# Side-chain swaps in a minibinder for ComEA

The target is competence protein ComEA from Gammaproteobacteria.

Target sequence: MIRTICLAALLTLGGMTAANDVASEPTVNINQADAATLAEALHGVGLARAEAIVRYREANGGFMTPEELANVSGIGLATVDRNQARIRVSDEE

Starting binder sequence: SPLEELLKIVKEIKREYPGKKSQRMSSVPIKLIEYAISAAKAGDMAKVGRTVHLIGLHLERLRKIIEAENQ

The two are predicted to dock like this:
């Protein structure tokens, strides 16, 4: 029963990278970039908030999704939404 | 509203599953639902649609995390 649900969930895993192929803006890997790089790449994120991002990922083993940034103090979903095209959680793209 | 009802359900799930990973990852759909409610009040139905899609993806992820923590 659980194995069937897991298989069905894999089939519903949409590789929905909402990437537009006209967007050539630099992206940043929020699991690897240092605080200075995050502050430069993410609009509305200063150095203090970028340091909070680094602390969060060190405490939690990394971000699973871009939306998880909203768990970081001082960062909300409006900020994540503004930066959607700039955020990566993996370098494989 | 359906979004407000969904918010209540997910908050109940968060209270019921106190594991660290479950708590961390139940916060994301809660914030997404609140964001969608705000967008609906503002009449931004395109944002509602995009956000509802993300809510679904995160609820499925949460279900898997809860199952893994309770095996």

Nothing here has been measured in a laboratory: every structure and every effect on binding is a computed prediction.

## 1. K31E

Does K31E give the binder better affinity for the target than the starting design, our first template?

No, predicted affinity is poorer. Lys31, on the binder's second helix, rests against the target's Ala70 and Asn71. Glu31 loses both, meets the target's Leu77 instead, and the binder shifts position. Glutamate may be too short to lie where lysine does, and its negative charge may sit badly near an acidic stretch of the target. Lys31 stays.

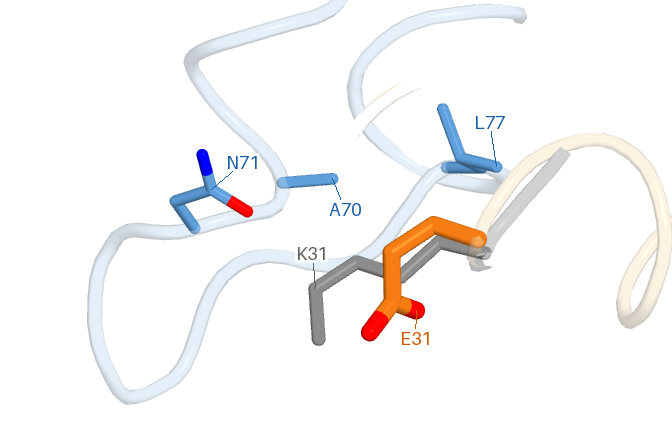
K31E beside the target's Ala70, Asn71 and Leu77, with the old side chain gray, the new one orange and target residues blue. Dashes in these pictures mark polar contacts in a single prediction; the text follows the consensus of the predictions, so the two can differ.

## 2. H53G

Is binding to the target lower or higher after H53G?

Neither; it is predicted to be essentially the same. His53, on the binder's third helix, has no lasting contact with the target, and nor does glycine. The binder sits somewhat differently, but removing the ring sacrifices no steady interaction. The template is unchanged.

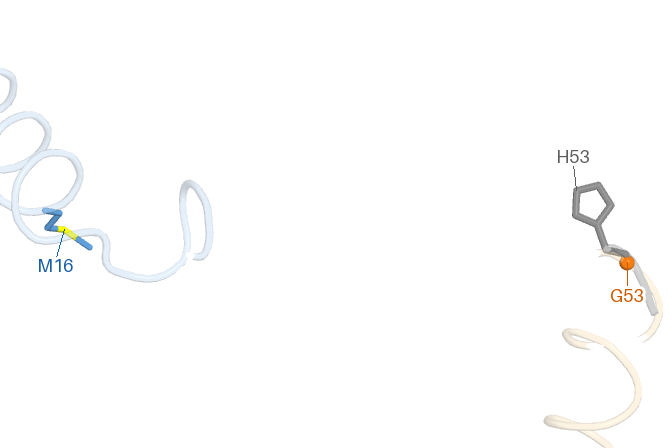
H53G, shown with the target's Met16.

## 3. M25N

How does binding shift, if at all, with M25N?

Predicted binding shifts sharply downward. Met25, on the binder's second helix, nestles against the target's Met64 and Glu68. With asparagine there, the binder cannot be placed reliably, so its new contacts are unknown. A short, polar amide is probably a poor substitute for a flexible, greasy chain beside another methionine. Met25 is retained.

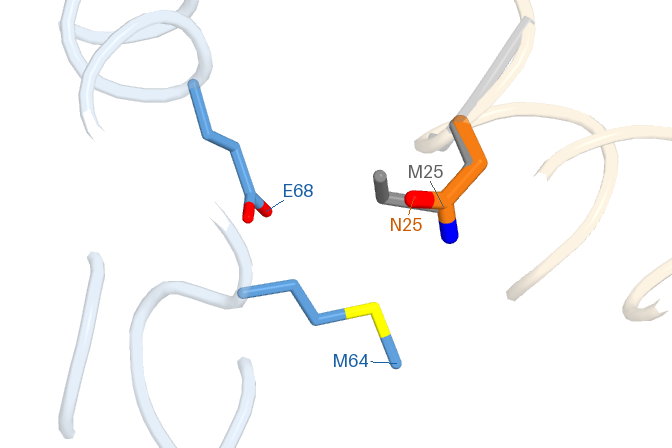
M25N with the target's Met64 and Glu68, the candidate laid onto the earlier design's pose.

## 4. R63K

Should R63K be avoided?

Not necessarily; it is predicted to be neutral. Arg63, on the binder's third helix, makes no consistent target contact. Lysine preserves the positive charge and touches Cys6, near the start of the target chain, but that added contact brings no evident benefit. The swap is not adopted.

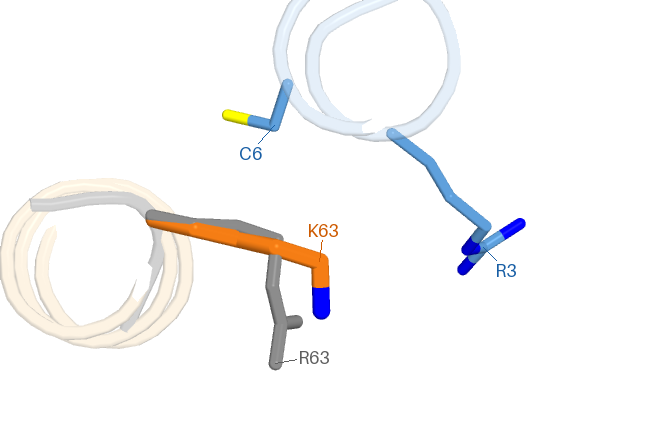
R63K near the target's Arg3 and Cys6, with the old binder laid onto the new pose.

## 5. R61L

What happens to binding when the binder carries R61L?

Predicted binding improves greatly. Arg61, on the binder's third helix, lies against Thr65 in a target loop. Leucine only grazes that residue and the neighboring Met64, so these contacts alone do not explain so large a gain. One plausible reading is that a compact hydrophobic side chain suits the methionine's surroundings better than a long, charged one that is costly to shield from water. This candidate becomes the template.

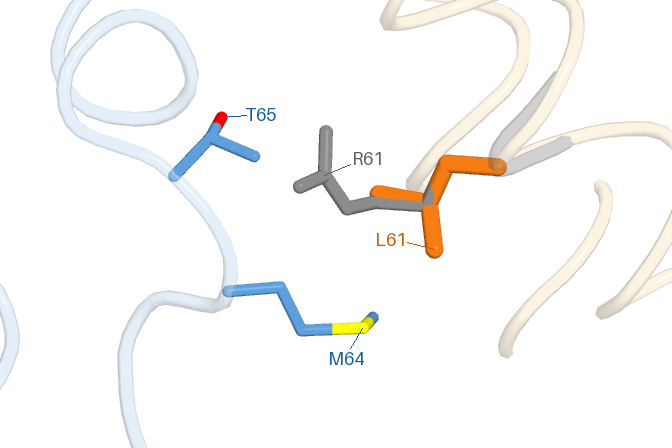
R61L beside the target's Met64 and Thr65, with the old binder laid onto the new pose.

## 6. L32V

Does L32V reduce the binder's affinity for the target?

Yes, it reduces the predicted affinity. Leu32, on the binder's second helix, forms a hydrophobic contact with the target's Leu77. Valine keeps that partner, but the binder moves. Being a carbon shorter, valine may fill the space less well, and its branching near the backbone is less comfortable in a helix. The template keeps Leu32.

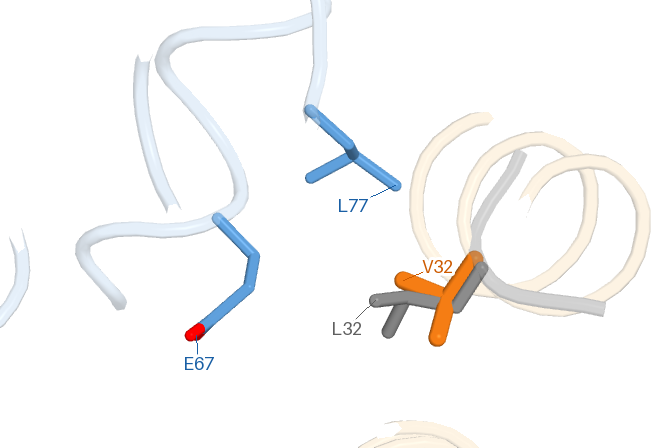
L32V with the target's Glu67 and Leu77.

## 7. M25R

Does M25R give the binder better affinity than the template has?

No, predicted affinity is far poorer. Like the binder's Met25, arginine leans on the target's Met64, and it turns the contact with the target's Glu68 into a salt bridge. Elsewhere, however, the binder's Arg24 loses a backbone hydrogen bond to the target's Asn71, and the binder's Ile65 parts from Met64.

Taken with M25N, this suggests that the site needs a nonpolar side chain, and that a new ion pair cannot make up for disturbing its neighbors. Met25 stays.

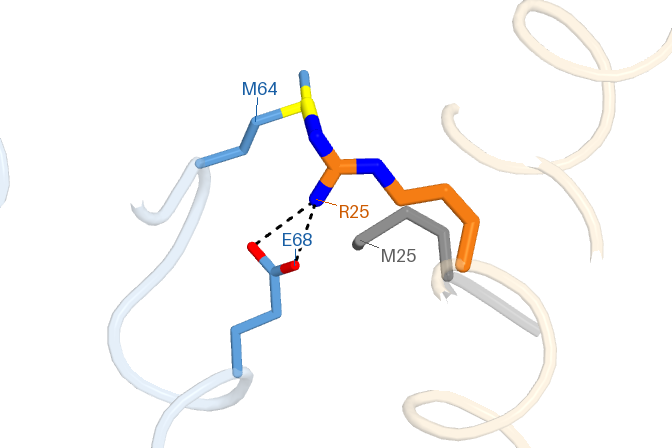
M25R beside the target's Met64 and Glu68.

## 8. Y17V

Is binding lower or higher after Y17V?

Higher, according to the prediction. Position 17 lies in a binder loop, where neither tyrosine nor valine holds a steady target contact. The binder's Arg24 even gives up a hydrogen bond to the backbone of the target's Gly62. The contacts leave the gain unexplained, though a smaller side chain might let the loop settle differently. The template now carries both R61L and Y17V.

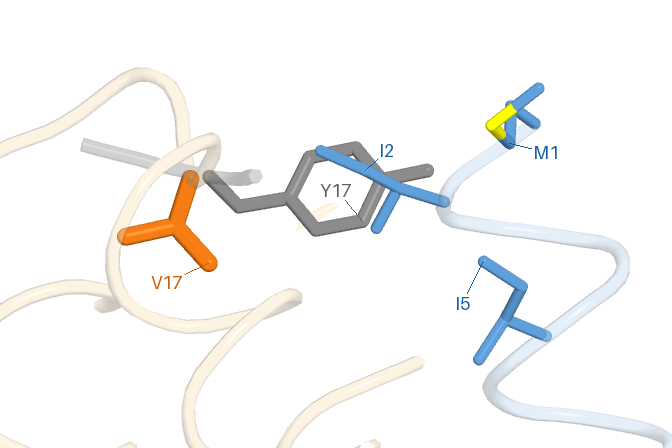
Y17V, shown with the target's Met1, Ile2 and Ile5.

## 9. P2M

Can you tell how binding shifts, if at all, with P2M?

It shows no real shift in the prediction. Pro2 sits at the start of the binder's first helix, away from the target. Methionine is longer and more flexible, but it finds no partner there either. Pro2 remains.

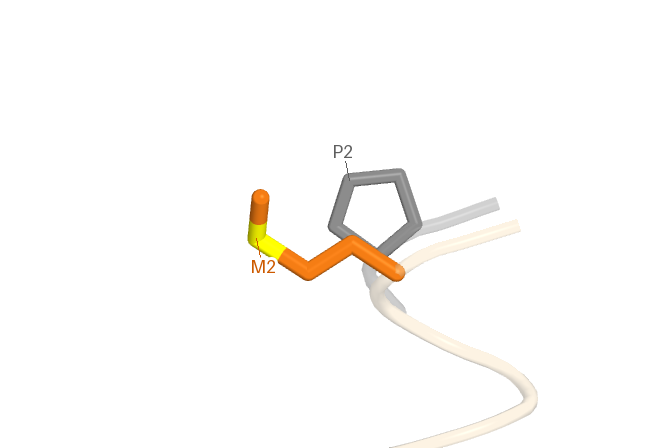
P2M, with no target residue close enough to be drawn.

## 10. L57Y

Should L57Y be avoided?

Not necessarily; predicted binding is about equal. Leu57, on the binder's third helix, has no regular partner on the target. The larger tyrosine just brushes the target's Thr65, apparently too lightly for its ring or hydroxyl to matter. The template keeps leucine.

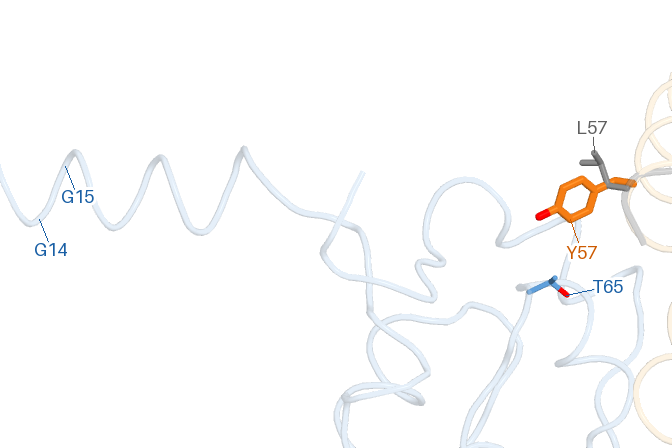
L57Y near the target's Gly14, Gly15 and Thr65.

## 11. H53G

What happens to binding when the current template carries H53G?

It probably stays level, as computed for the same swap in the starting design. Even with Leu61 and Val17 in the binder, neither histidine nor glycine at this third-helix position engages the target steadily. Glycine tends to weaken helices, but no such cost shows here. His53 stays.

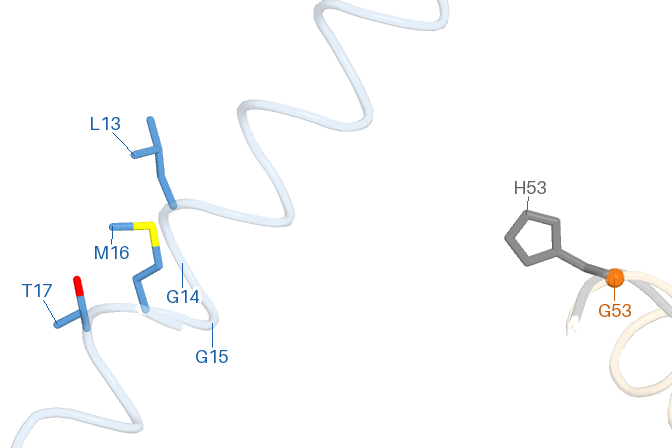
H53G with the target's Leu13, Gly14, Gly15, Met16 and Thr17.

## 12. E34K

Does E34K reduce the binder's affinity for the target?

No, it leaves predicted affinity about as it is. Glu34 shares the binder's second helix with several interface residues, yet neither it nor lysine reaches the target. Charge reversal seems to matter little here, unlike at the binder's position 31, which does make contact. The swap is not carried forward.

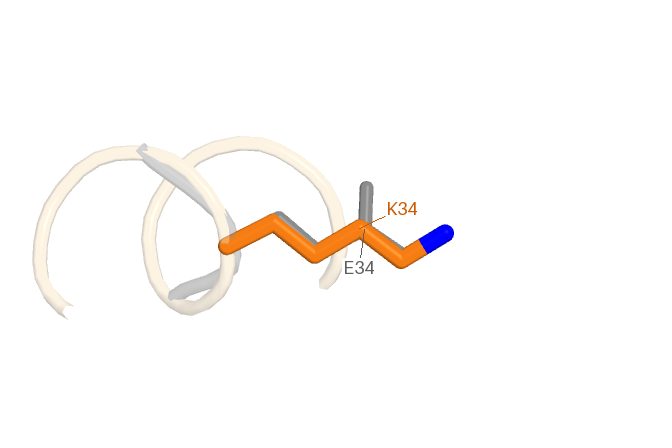
E34K, with no target residue near enough to appear.

## 13. H53E

Does H53E give the binder better affinity than the template has?

No, predicted affinity is about equal. Glutamate puts a negative charge on the binder's third helix but, like histidine, forms no persistent contact with the target. The charge appears to have nothing to act on, and the template stands.

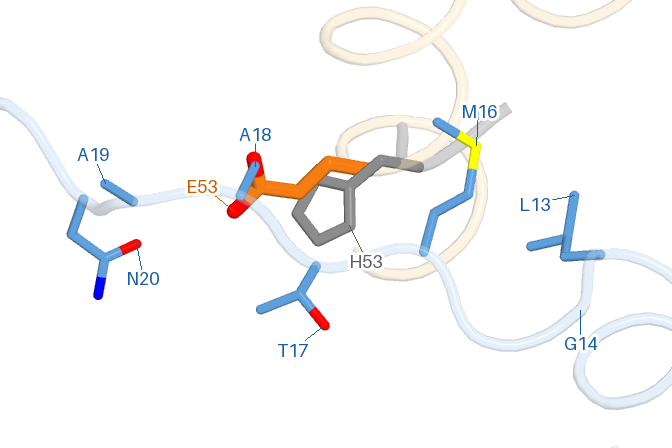
H53E with the target's Leu13, Gly14 and the stretch from Met16 to Asn20.

## 14. Y35P

Is binding lower or higher after Y35P?

Much lower, the prediction says. Tyr35, on the binder's second helix, lies against the target's Leu77 and Ala78 and forms a hydrogen bond with its Asp81. Proline retains only a faint touch on Leu77.

Losing both the aromatic surface and the hydrogen bond probably accounts for much of the drop. Proline also lacks the backbone NH that a helix relies on and may distort it; this one swap cannot separate those effects. Tyr35 is kept.

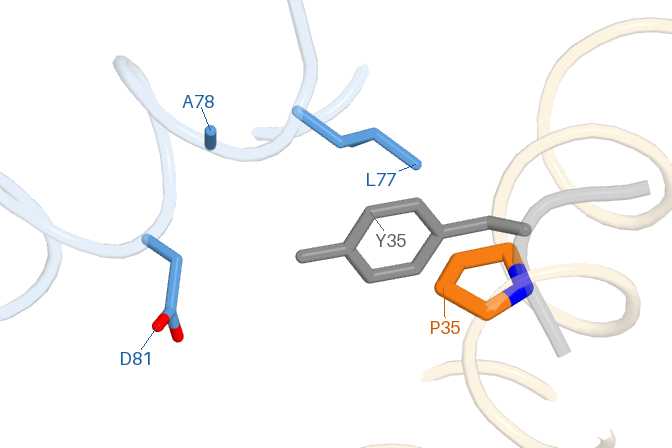
Y35P beside the target's Leu77, Ala78 and Asp81.

## 15. H53R

How does binding shift, if at all, with H53R?

Predicted binding hardly moves. Despite its reach and positive charge, arginine gains no stable target contact where the binder's His53 had none. Glycine, glutamate and arginine all fare alike, suggesting that this spot on the third helix contributes little to recognition. The template is unchanged.

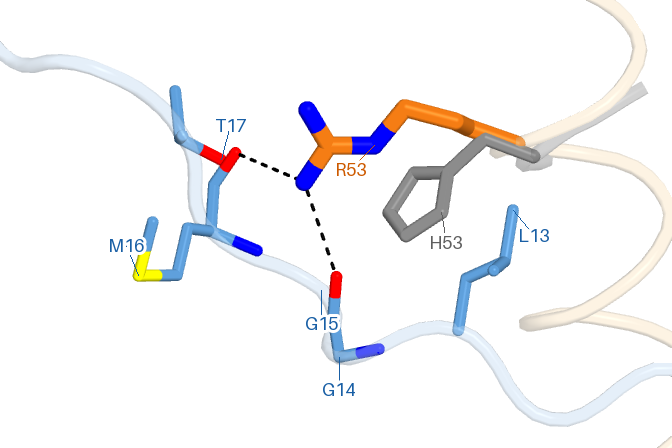
H53R near the target's Leu13, Gly14, Gly15, Met16 and Thr17.

## 16. L32V

Should L32V be avoided now that the template includes Y17V?

Yes, predicted binding drops again. Where the binder's Leu32 meets only the target's Leu77, valine this time touches its Glu67 as well. An extra partner does not ensure a better fit, and the repeated loss suggests that leucine's shape suits this part of the second helix better. Leu32 stays.

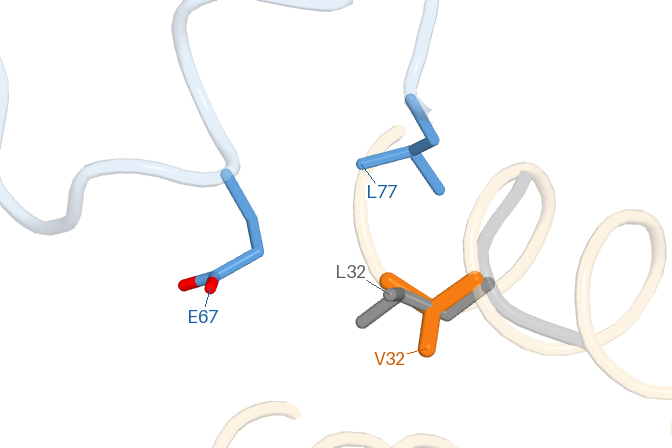
L32V alongside the target's Glu67 and Leu77.

## 17. L61F

What happens to binding when the binder carries L61F?

Predicted binding deteriorates. In the current template, Leu61 on the binder's third helix sits against the target's Met64. Phenylalanine keeps that contact and adds the target's Thr65, so lost contacts are not the explanation. Since leucine outperforms both arginine and phenylalanine, the site seems to prefer a nonpolar side chain of moderate size; a rigid ring may fit awkwardly. Leu61 is retained.

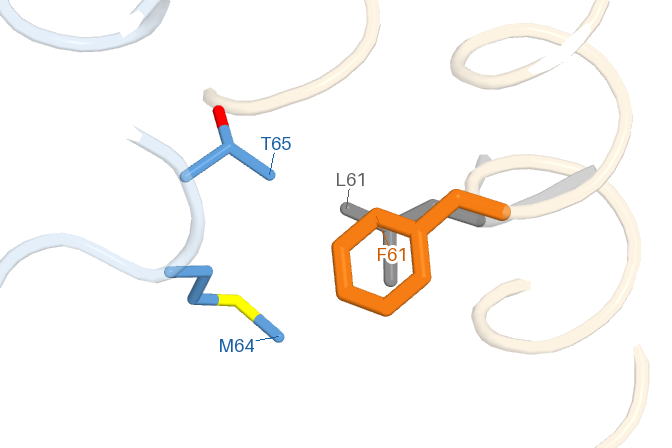
L61F beside the target's Met64 and Thr65.

## What does ComEA want from a binder?

The best design is the starting binder plus R61L and Y17V. It is predicted to bind far better than the start, with a confidently modelled interface.

Final binder sequence: SPLEELLKIVKEIKREVPGKKSQRMSSVPIKLIEYAISAAKAGDMAKVGRTVHLIGLHLELLRKIIEAENQ

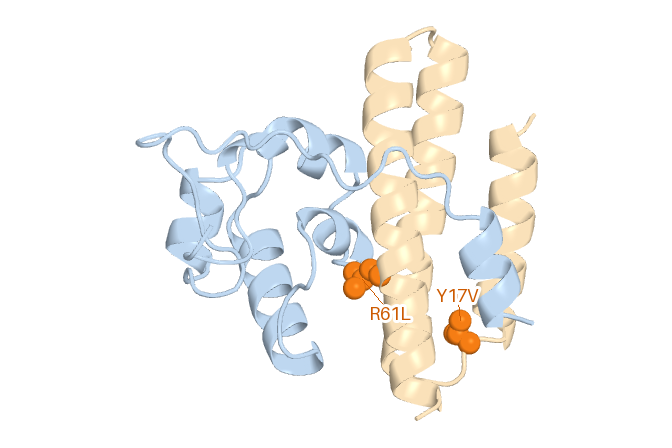
The whole final complex, with the target pale blue, the binder pale orange and the side chains that differ from the start as orange spheres.

The predictions favor nonpolar side chains around the target's Met64, which meets the binder's Met25, Leu61 and Ile65, along with Lys21. Methionine is preferred at binder position 25 and leucine at 61. Around the target's Leu77, they favor the binder's Leu32 and Tyr35, the latter also hydrogen bonding to the target's Asp81. Beside the target's Ala70 and Asn71, they favor the binder's long, positively charged Lys31.

Other binder residues contribute modelled contacts, though no candidate tests them. Arg24 forms a salt bridge with the target's Glu68 and hydrogen bonds with its Tyr56, Asn60 and Asn71. Val28 lies against the target's Glu67 and Glu68, Leu54 against Glu67, and His58 touches Glu67 while hydrogen bonding to the target's Thr65.

In the binder, the predictions argue against asparagine or arginine at 25, glutamate at 31, valine at 32, proline at 35, and arginine or phenylalanine at 61. They prefer valine to tyrosine at 17 for reasons the contacts do not reveal, and are indifferent to the swaps tried at 2, 34, 53, 57 and 63. Overall, they favor side chains that fit the two hydrophobic patches, while an added contact or salt bridge is no guarantee of a gain.